# An antibody Fv against a Xanthomonadaceae zinc-finger protein

The surface covered by this Fv combined helices rich in acidic side chains, neighbouring loops, a strand tryptophan and a hydrophobic stretch near the C-terminus. It belonged to a transcription factor zinc-finger domain-containing protein from Xanthomonadaceae.

Target sequence: MLCPKCGAPMERVAHVNGHADRCTRCRGLWFEMLEHERLKDDAETIDTGDAEVGAEYNHVDRIKCPSCPQSPLIRMVDPQQPHIWFESCKRCYGRFYDAGEFRDYAEHTFAEFFRDLDAPQRD

Starting design: VH: QVQLVQSGAEVKKPGASVKVSCKAFGYSFESKRIHWVRQAPGQGLEWVGWINMDDGETNYAQKFQGRVTMTRDTSISTAYMELSRLRSDDTAVYYCARLIVHRNAFLIWGQGTMVTVSS VL: DIQMTQSPSSVSASVGDRVTIACRASESNSYDLNWYQQRPGKAPQLLIYAVSYLLSGVPSRFSGSGSGTDFTLTINSLQPEDFATYYCQQGYGSTFTFGGGTKLEIK

Predicted structure:
Amino acid sequence: MLCPKCGAPMERVAHVNGHADRCTRCRGLWFEMLEHERLKDDAETIDTGDAEVGAEYNHVDRIKCPSCPQSPLIRMVDPQQPHIWFESCKRCYGRFYDAGEFRDYAEHTFAEFFRDLDAPQRD
Amino acid sequence: QVQLVQSGAEVKKPGASVKVSCKAFGYSFESKRIHWVRQAPGQGLEWVGWINMDDGETNYAQKFQGRVTMTRDTSISTAYMELSRLRSDDTAVYYCARLIVHRNAFLIWGQGTMVTVSS
Amino acid sequence: DIQMTQSPSSVSASVGDRVTIACRASESNSYDLNWYQQRPGKAPQLLIYAVSYLLSGVPSRFSGSGSGTDFTLTINSLQPEDFATYYCQQGYGSTFTFGGGTKLEIK
Repeated sequence: MLCPKCGAPMERVAHVNGHADRCTRCRGLWFEMLEHERLKDDAETIDTGDAEVGAEYNHVDRIKCPSCPQSPLIRMVDPQQPHIWFESCKRCYGRFYDAGEFRDYAEHTFAEFFRDLDAPQRD
Repeated sequence: QVQLVQSGAEVKKPGASVKVSCKAFGYSFESKRIHWVRQAPGQGLEWVGWINMDDGETNYAQKFQGRVTMTRDTSISTAYMELSRLRSDDTAVYYCARLIVHRNAFLIWGQGTMVTVSS
Repeated sequence: DIQMTQSPSSVSASVGDRVTIACRASESNSYDLNWYQQRPGKAPQLLIYAVSYLLSGVPSRFSGSGSGTDFTLTINSLQPEDFATYYCQQGYGSTFTFGGGTKLEIK
């Protein structure tokens, strides 16, 4: 399986609750249908990529599903965390997360980050 | 609280170099890169580059390749930007800044350092 | 690199007016388009990230929209504190680009 964003080979990440595929270059993650929910509690061990490297791939769009070769991936926004974006296949419902986004999706890192910024800083 | 504090204003002659510091307080867990952005008087914002505070990796805007060097000292959480062979059009306020990582938005800014290049 | 074109370069308006500022990207990227406000003598401050999401504490009179290459910042019912310069910005790969800015002046 080749990474839909950068074309590098993907490696299987197996876990007792399920499995994912992780890009050997950009460290983005492919989940088959519902595997992202099954693996959510294990996100720190599965999503080992650098979030800033992941953000470099935000401009890469019009990518294809790695399981359904002729199907496009569609960019989606997480409804509860609008800074978390993923690509999904309408045919198989698999999901691609750039490096660091699955970890933050699982831990609600965005909400924690903005709570720290709400403390008075001046004035 | 998260904050970036920069070194004081500098006055330099053409041909000299300047080194600006940016000290980070309350470091964000996911944001490892310190960016530099400059603004000439009455002009817009211009991205200079970034340094990764963990491994020292850098990326410079092409305009500054060969003249800018970014370094860091992890023991004091401080990034440095050095600009060499200064010209009068390098007169600007130089900001350091940090992102909201996933959306590439500059959330935390230093107060800015005025660098004046004049004879 | 993506080039960001802002228009207008300046606009004069009165308190209570509605103002729209446009930003155009040289390549399609509707994901990481951000807006900043800069008051004189101050660092820029983030207003809106990811095209349309307001940063916590930003008044609801500010809104962002757009897709593809064309984006807008709208300020409904201008207040005295809104007279400033506004910048759009995006990242593309590992590099970053700002629009030229729009100065909003009191009429």

All structures, and every verdict on whether a mutation strengthened, weakened or preserved binding, were computed rather than measured. Binder residues are labelled VH or VL and numbered sequentially along each chain; unlabelled residues are the target's. The parent sequence was always the best design so far.

## Trial 1: VL D32N and G93S

In CDR-L1, VL Asp32 lay against Asn58 and hydrogen-bonded to it, while VL Gly93 in CDR-L3 grazed Glu56 and His59. Applied to the parent sequence, D32N and G93S were predicted to disfavor binding strongly and were dropped. No reliable complex emerged. Either the lost carboxylate or the added bulk at the glycine could have been responsible.

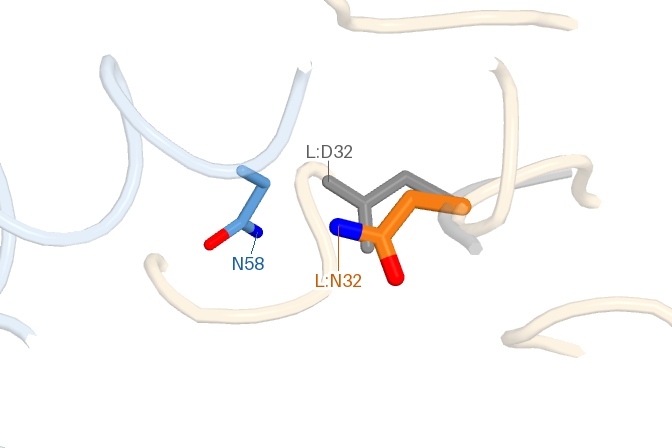
VL D32N overlaid on the parent pose near Asn58, with the old side chain gray, the new one orange and the target residue blue. Only one of the repeated predictions is pictured each time, with dashes for its possible hydrogen bonds; some don't hold up in repeat predictions, and the text doesn't count them.

## Trial 2: VH S31T

Consider S31T in CDR-H1, where VH Ser31 only brushed Glu52. It helped predicted binding and was carried forward. The threonine touched Glu52 just as lightly, while VH Ile100 lost its contact with Phe114, and VH Val101 those with Ala51 and Glu52. The contacts did not explain the gain.

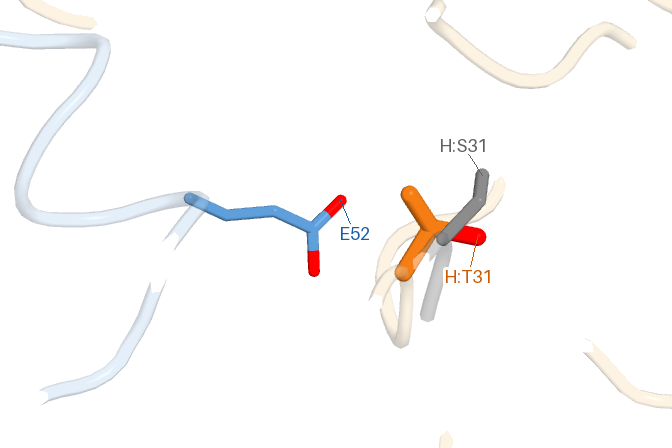
VH S31T beside Glu52.

## Trial 3: VH W50D and VL S94R

VH Trp50 in CDR-H2 just reached Glu56, and VL Ser94 in CDR-L3 rested against the same glutamate. With W50D and S94R, computed affinity fell sharply, and the pair was set aside. The variant could not be placed with confidence. Trading a large aromatic for an acid near Glu56 may have been costly, but the arginine was not tested separately.

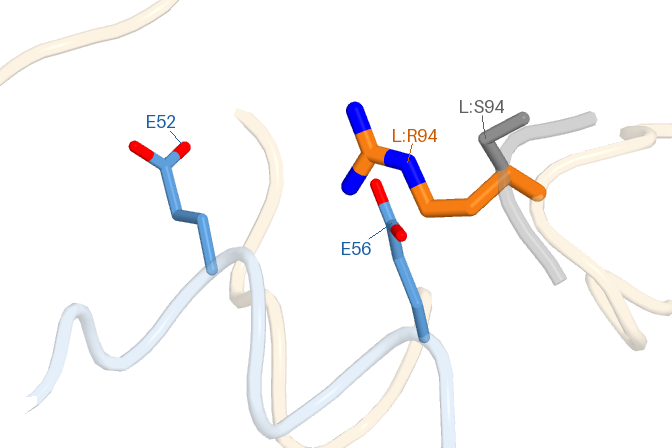
VL S94R superimposed on the parent pose, with Glu52 and Glu56.

## Trial 4: VH L107D and VL D32T

VH Leu107 in CDR-H3 leaned on Leu117, and VL Asp32 held Asn58. Bearing L107D and D32T, the binder was expected to bind far less strongly, so the parent stood. There was no trustworthy arrangement to inspect. A charge beside hydrophobic residues and disruption of the Asn58 hydrogen bond were both plausible causes.

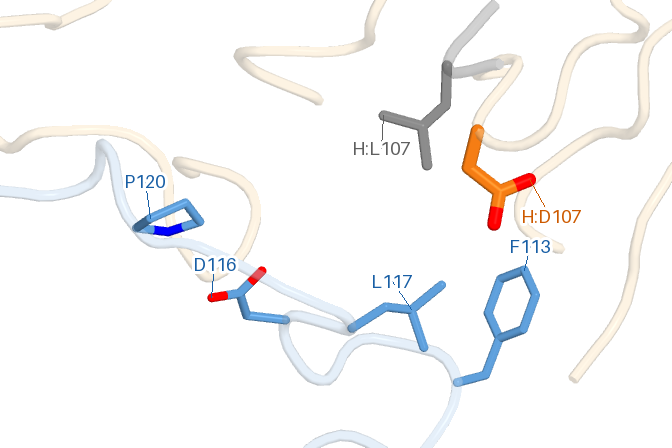
VH L107D with Phe113, Asp116, Leu117 and Pro120.

## Trial 5: VH R33G

VH Arg33 in CDR-H1 lay along Glu52, made a backbone hydrogen bond to it and formed a salt bridge with Glu56. Introduced into the parent, R33G heavily disfavored modelled binding and was rejected. No convincing binding mode remained. Glycine could supply neither the charge nor the side-chain packing, and may also have loosened the loop.

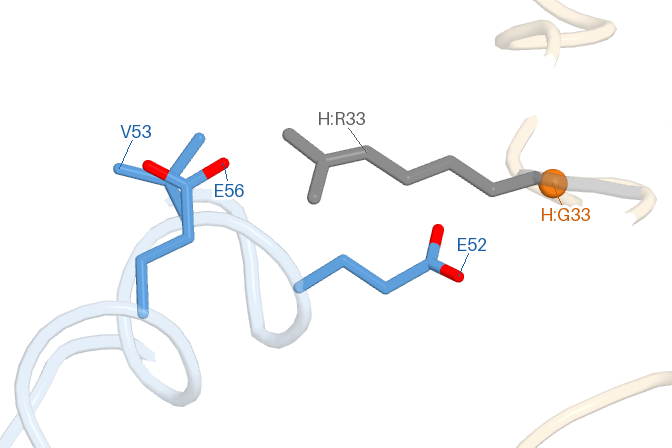
VH R33G laid onto the parent pose beside Glu52, Val53 and Glu56.

## Trial 6: VL Y53F

Next came Y53F, which removed the hydroxyl from VL Tyr53, a CDR-L2 residue resting on Pro82. It left predicted binding about the same and was not kept. The phenylalanine only skimmed Val77, Pro82 and Trp85, suggesting that neither the hydroxyl nor snug contact with the proline mattered much.

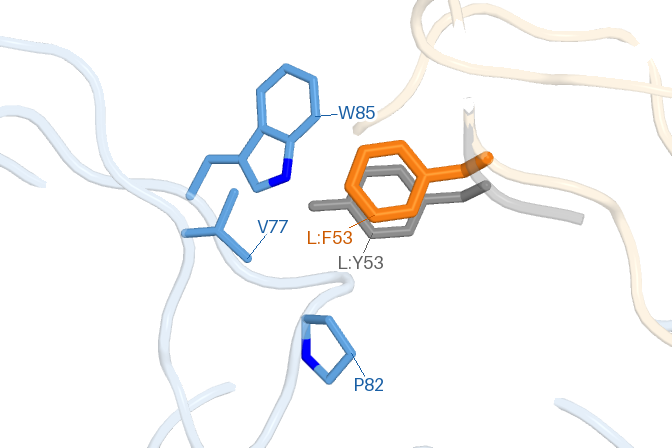
VL Y53F near Val77, Pro82 and Trp85.

## Trial 7: VH R103I

VH Arg103 in CDR-H3 packed against Trp85 and paired its charge with Glu101. Predicted affinity went steeply down with R103I, and the arginine stayed. The complex could not be modelled reliably. A short, branched hydrocarbon was presumably a poor substitute for a long cation that could engage both an aromatic ring and an acid.

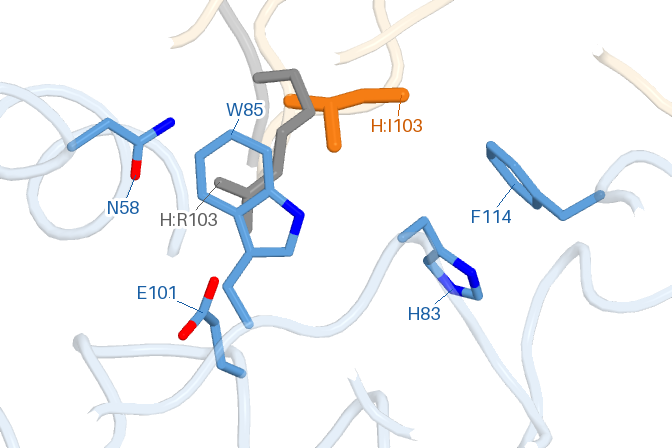
VH R103I among Asn58, His83, Trp85, Glu101 and Phe114.

## Trial 8: VH F29S and N104Q

VH Phe29 in CDR-H1 had no consistent target contact, while VH Asn104 in CDR-H3 hydrogen-bonded to the backbone of Ala55. Carrying F29S and N104Q, the binder was predicted to bind more strongly and became the parent sequence.

The glutamine packed against Ala55 in place of that hydrogen bond, the serine made no lasting contact, and VH Leu107 came off Leu117. The longer amide may have fitted the helix better, or the serine may have acted through the shape of its loop; neither could be credited alone.

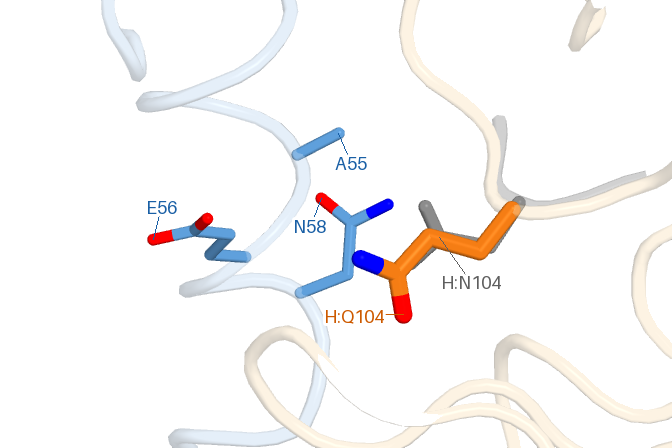
VH N104Q with Ala55, Glu56 and Asn58.

## Trial 9: VL Y53F

In the new parent, VL Tyr53 only grazed Val77, Pro82 and Trp85. Applied to this background, Y53F was computed to be essentially binding-neutral, and the tyrosine was retained. The phenylalanine had no persistent partner, consistent with a peripheral position.

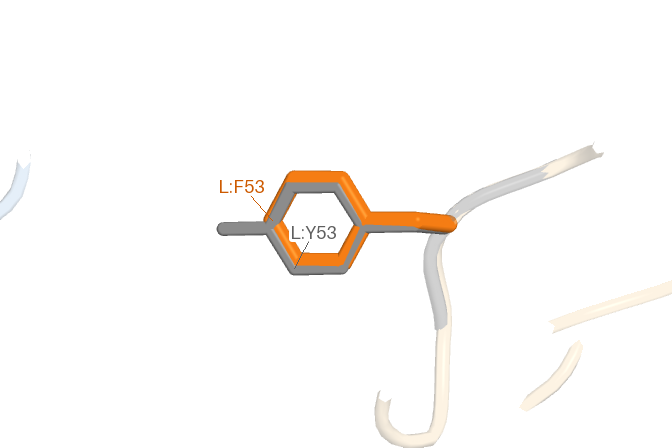
VL Y53F with the parent laid onto the new pose and no target residue near enough to draw.

## Trial 10: VH R103H

Now take R103H. At this stage VH Arg103 hydrogen-bonded to the His83 backbone besides engaging Trp85 and Glu101. The mutation hurt predicted binding and was discarded.

Histidine preserved the His83 and Trp85 contacts but not the salt bridge, and VL Tyr31 exchanged a hydrogen bond to Asp61 for packing against Asn58. Keeping part of the arginine's role probably explained why histidine cost less than isoleucine had.

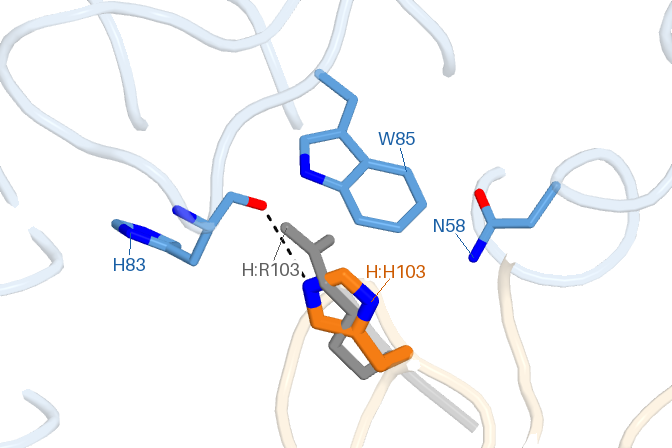
VH R103H near Asn58, His83 and Trp85, with the parent overlaid on the new pose.

## Trial 11: VH I100L

VH Ile100 in CDR-H3 no longer had a steady partner on the target. Computed affinity stayed roughly flat with I100L, which was not adopted. Leucine found no partner either, although the Fv shifted and VL Asn29 lost its contact with His59. Either aliphatic shape seemed acceptable.

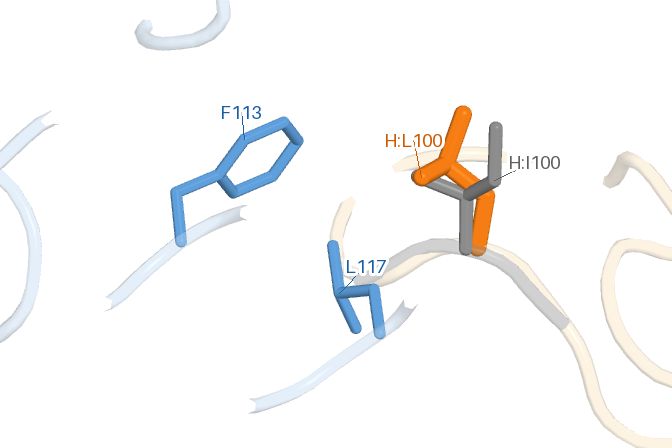
VH I100L with Phe113 and Leu117, the parent superimposed on the new pose.

## Trial 12: VH K32R and Q104R

VH Lys32 in CDR-H1 made a backbone hydrogen bond to Glu52, and VH Gln104 sat against Ala55. With K32R and Q104R, the binder was predicted to bind much more weakly, and neither was kept.

The Fv moved: VH Arg104 still met Ala55, but VH Arg32 did not hold Glu52, and CDR-L1 lost packing against His59 and Asp61. A new salt bridge from VH Arg33 to Glu52 and contacts with Phe113 and Phe114 apparently failed to compensate. Either larger side chain might have forced the move.

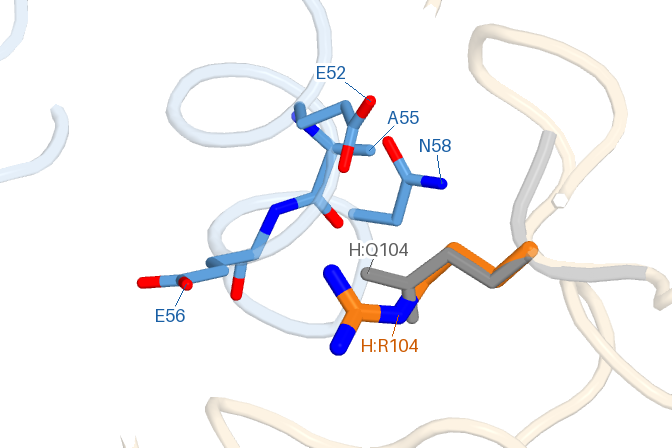
VH Q104R beside Glu52, Ala55, Glu56 and Asn58, with the parent laid onto the new pose.

## Trial 13: VL D32L and G93R

VL Asp32 was bonded to Asn58, and VL Gly93 now made a backbone hydrogen bond to His59. Made in the parent sequence, D32L and G93R disfavored predicted binding and were dropped.

In a shifted complex, the leucine met Ala55 and the arginine paired with Glu56. CDR-H1 lost its backbone bonds to Glu52, and VH Glu30 lost its salt bridge to the target's Arg103 and approached the like-charged Glu107. New contacts, including VH Arg98 against Phe110, seemed not to repay the disturbed polar network.

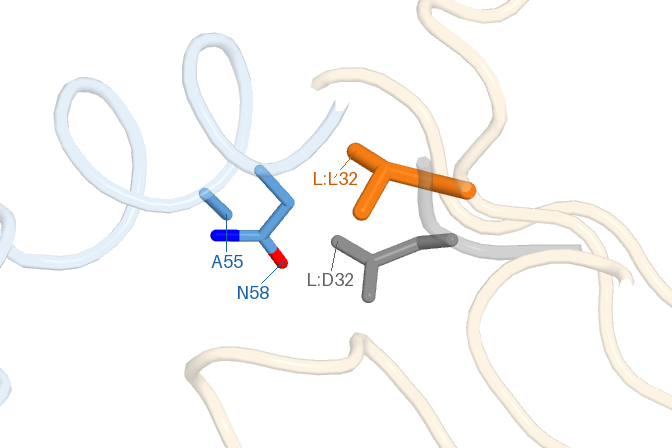
VL D32L with Ala55 and Asn58, the parent overlaid on the new pose.

## Trial 14: VH T31Q and VL D32E

Turn to T31Q and D32E, which lengthened VH Thr31, at the fringe of Glu52, and VL Asp32, the partner of Asn58. Together they hardly changed modelled binding, and the parent remained. Glutamine still only brushed Glu52, while glutamate kept both the packing and the hydrogen bond with Asn58. A carboxylate of either length apparently served.

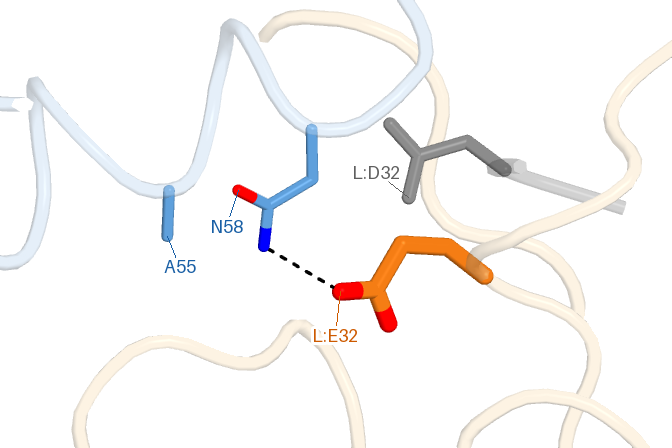
VL D32E beside Ala55 and Asn58.

## Trial 15: VH V101Y

VH Val101 in CDR-H3 made no stable target contact in this parent. Expected affinity went down with V101Y, so valine stayed. Yet the tyrosine packed against Ala51 and Asp104 and hydrogen-bonded to the Gly100 backbone. These contacts did not account for the decline, though crowding or partial burial of Asp104 might have contributed.

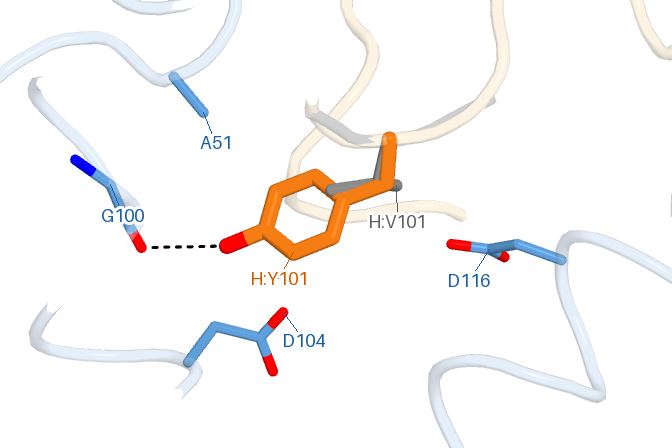
VH V101Y with Ala51, Gly100, Asp104 and Asp116, the parent superimposed on the new pose.

## Trial 16: VH R33N

VH Arg33 still spanned Glu52 and Glu56. Bearing R33N, the binder was computed to bind less strongly, and the mutation was rejected. Asparagine retained the packing and backbone bond at Glu52 but lost the Glu56 salt bridge. Since glycine had cost more, both side-chain packing and charge probably counted.

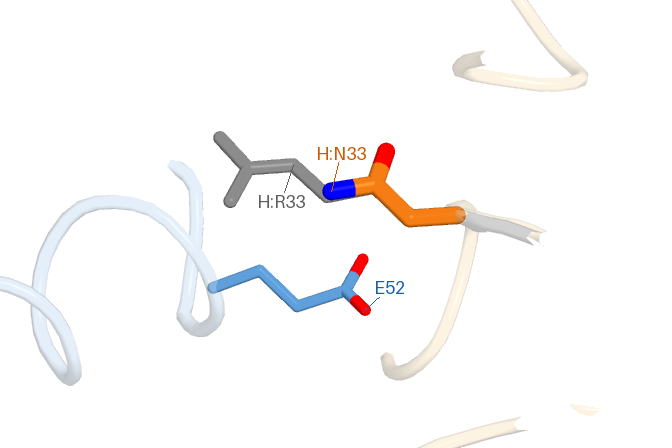
VH R33N beside Glu52, with the parent laid onto the new pose.

## The best design and what this surface asks for

The best design came from trial 8 and carried VH F29S, S31T and N104Q. Its predicted binding was far better than that of the start, with moderate confidence in the modelled interface.

Final design: VH: QVQLVQSGAEVKKPGASVKVSCKAFGYSSETKRIHWVRQAPGQGLEWVGWINMDDGETNYAQKFQGRVTMTRDTSISTAYMELSRLRSDDTAVYYCARLIVHRQAFLIWGQGTMVTVSS VL: DIQMTQSPSSVSASVGDRVTIACRASESNSYDLNWYQQRPGKAPQLLIYAVSYLLSGVPSRFSGSGSGTDFTLTINSLQPEDFATYYCQQGYGSTFTFGGGTKLEIK

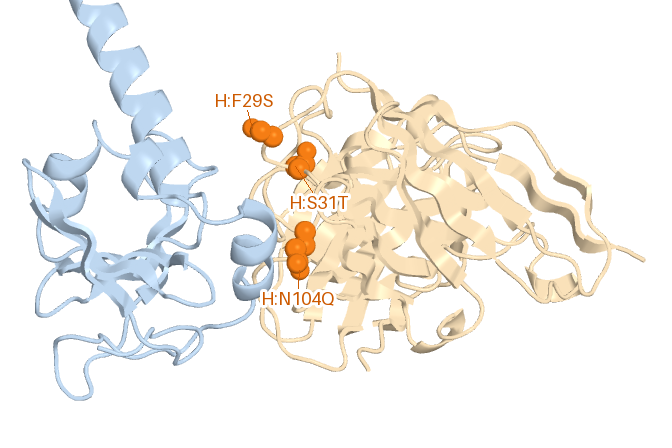
The final complex, with the target pale blue, the binder pale orange and side chains that differ from the start as orange spheres.

The predictions favored arginines facing the target's helical acids: VH Arg33 across Glu52 and Glu56, and VH Arg103 against Trp85 and Glu101. They also appeared to favor a carboxylate at VL 32 for Asn58 and glycine at VL 93 beside His59, although both positions changed only in paired mutations. Threonine was preferred to serine at VH 31, and VH Ser29 and VH Gln104 were favored as a pair.

Untested positions also carried the modelled interface. VH Glu30 paired with the target's Arg103, VH His102 linked Asn58 and Asp104, VL Tyr31 covered Asp61, Arg75 and Trp85, and VL Tyr92 lay against His59.

Conservative swaps at VL 53 and VH 100 made little predicted difference. The predictions argued against neutralizing either key arginine, placing a bulky aromatic at VH 101, or gaining new contacts at the expense of the CDR-H1 backbone bonds to Glu52.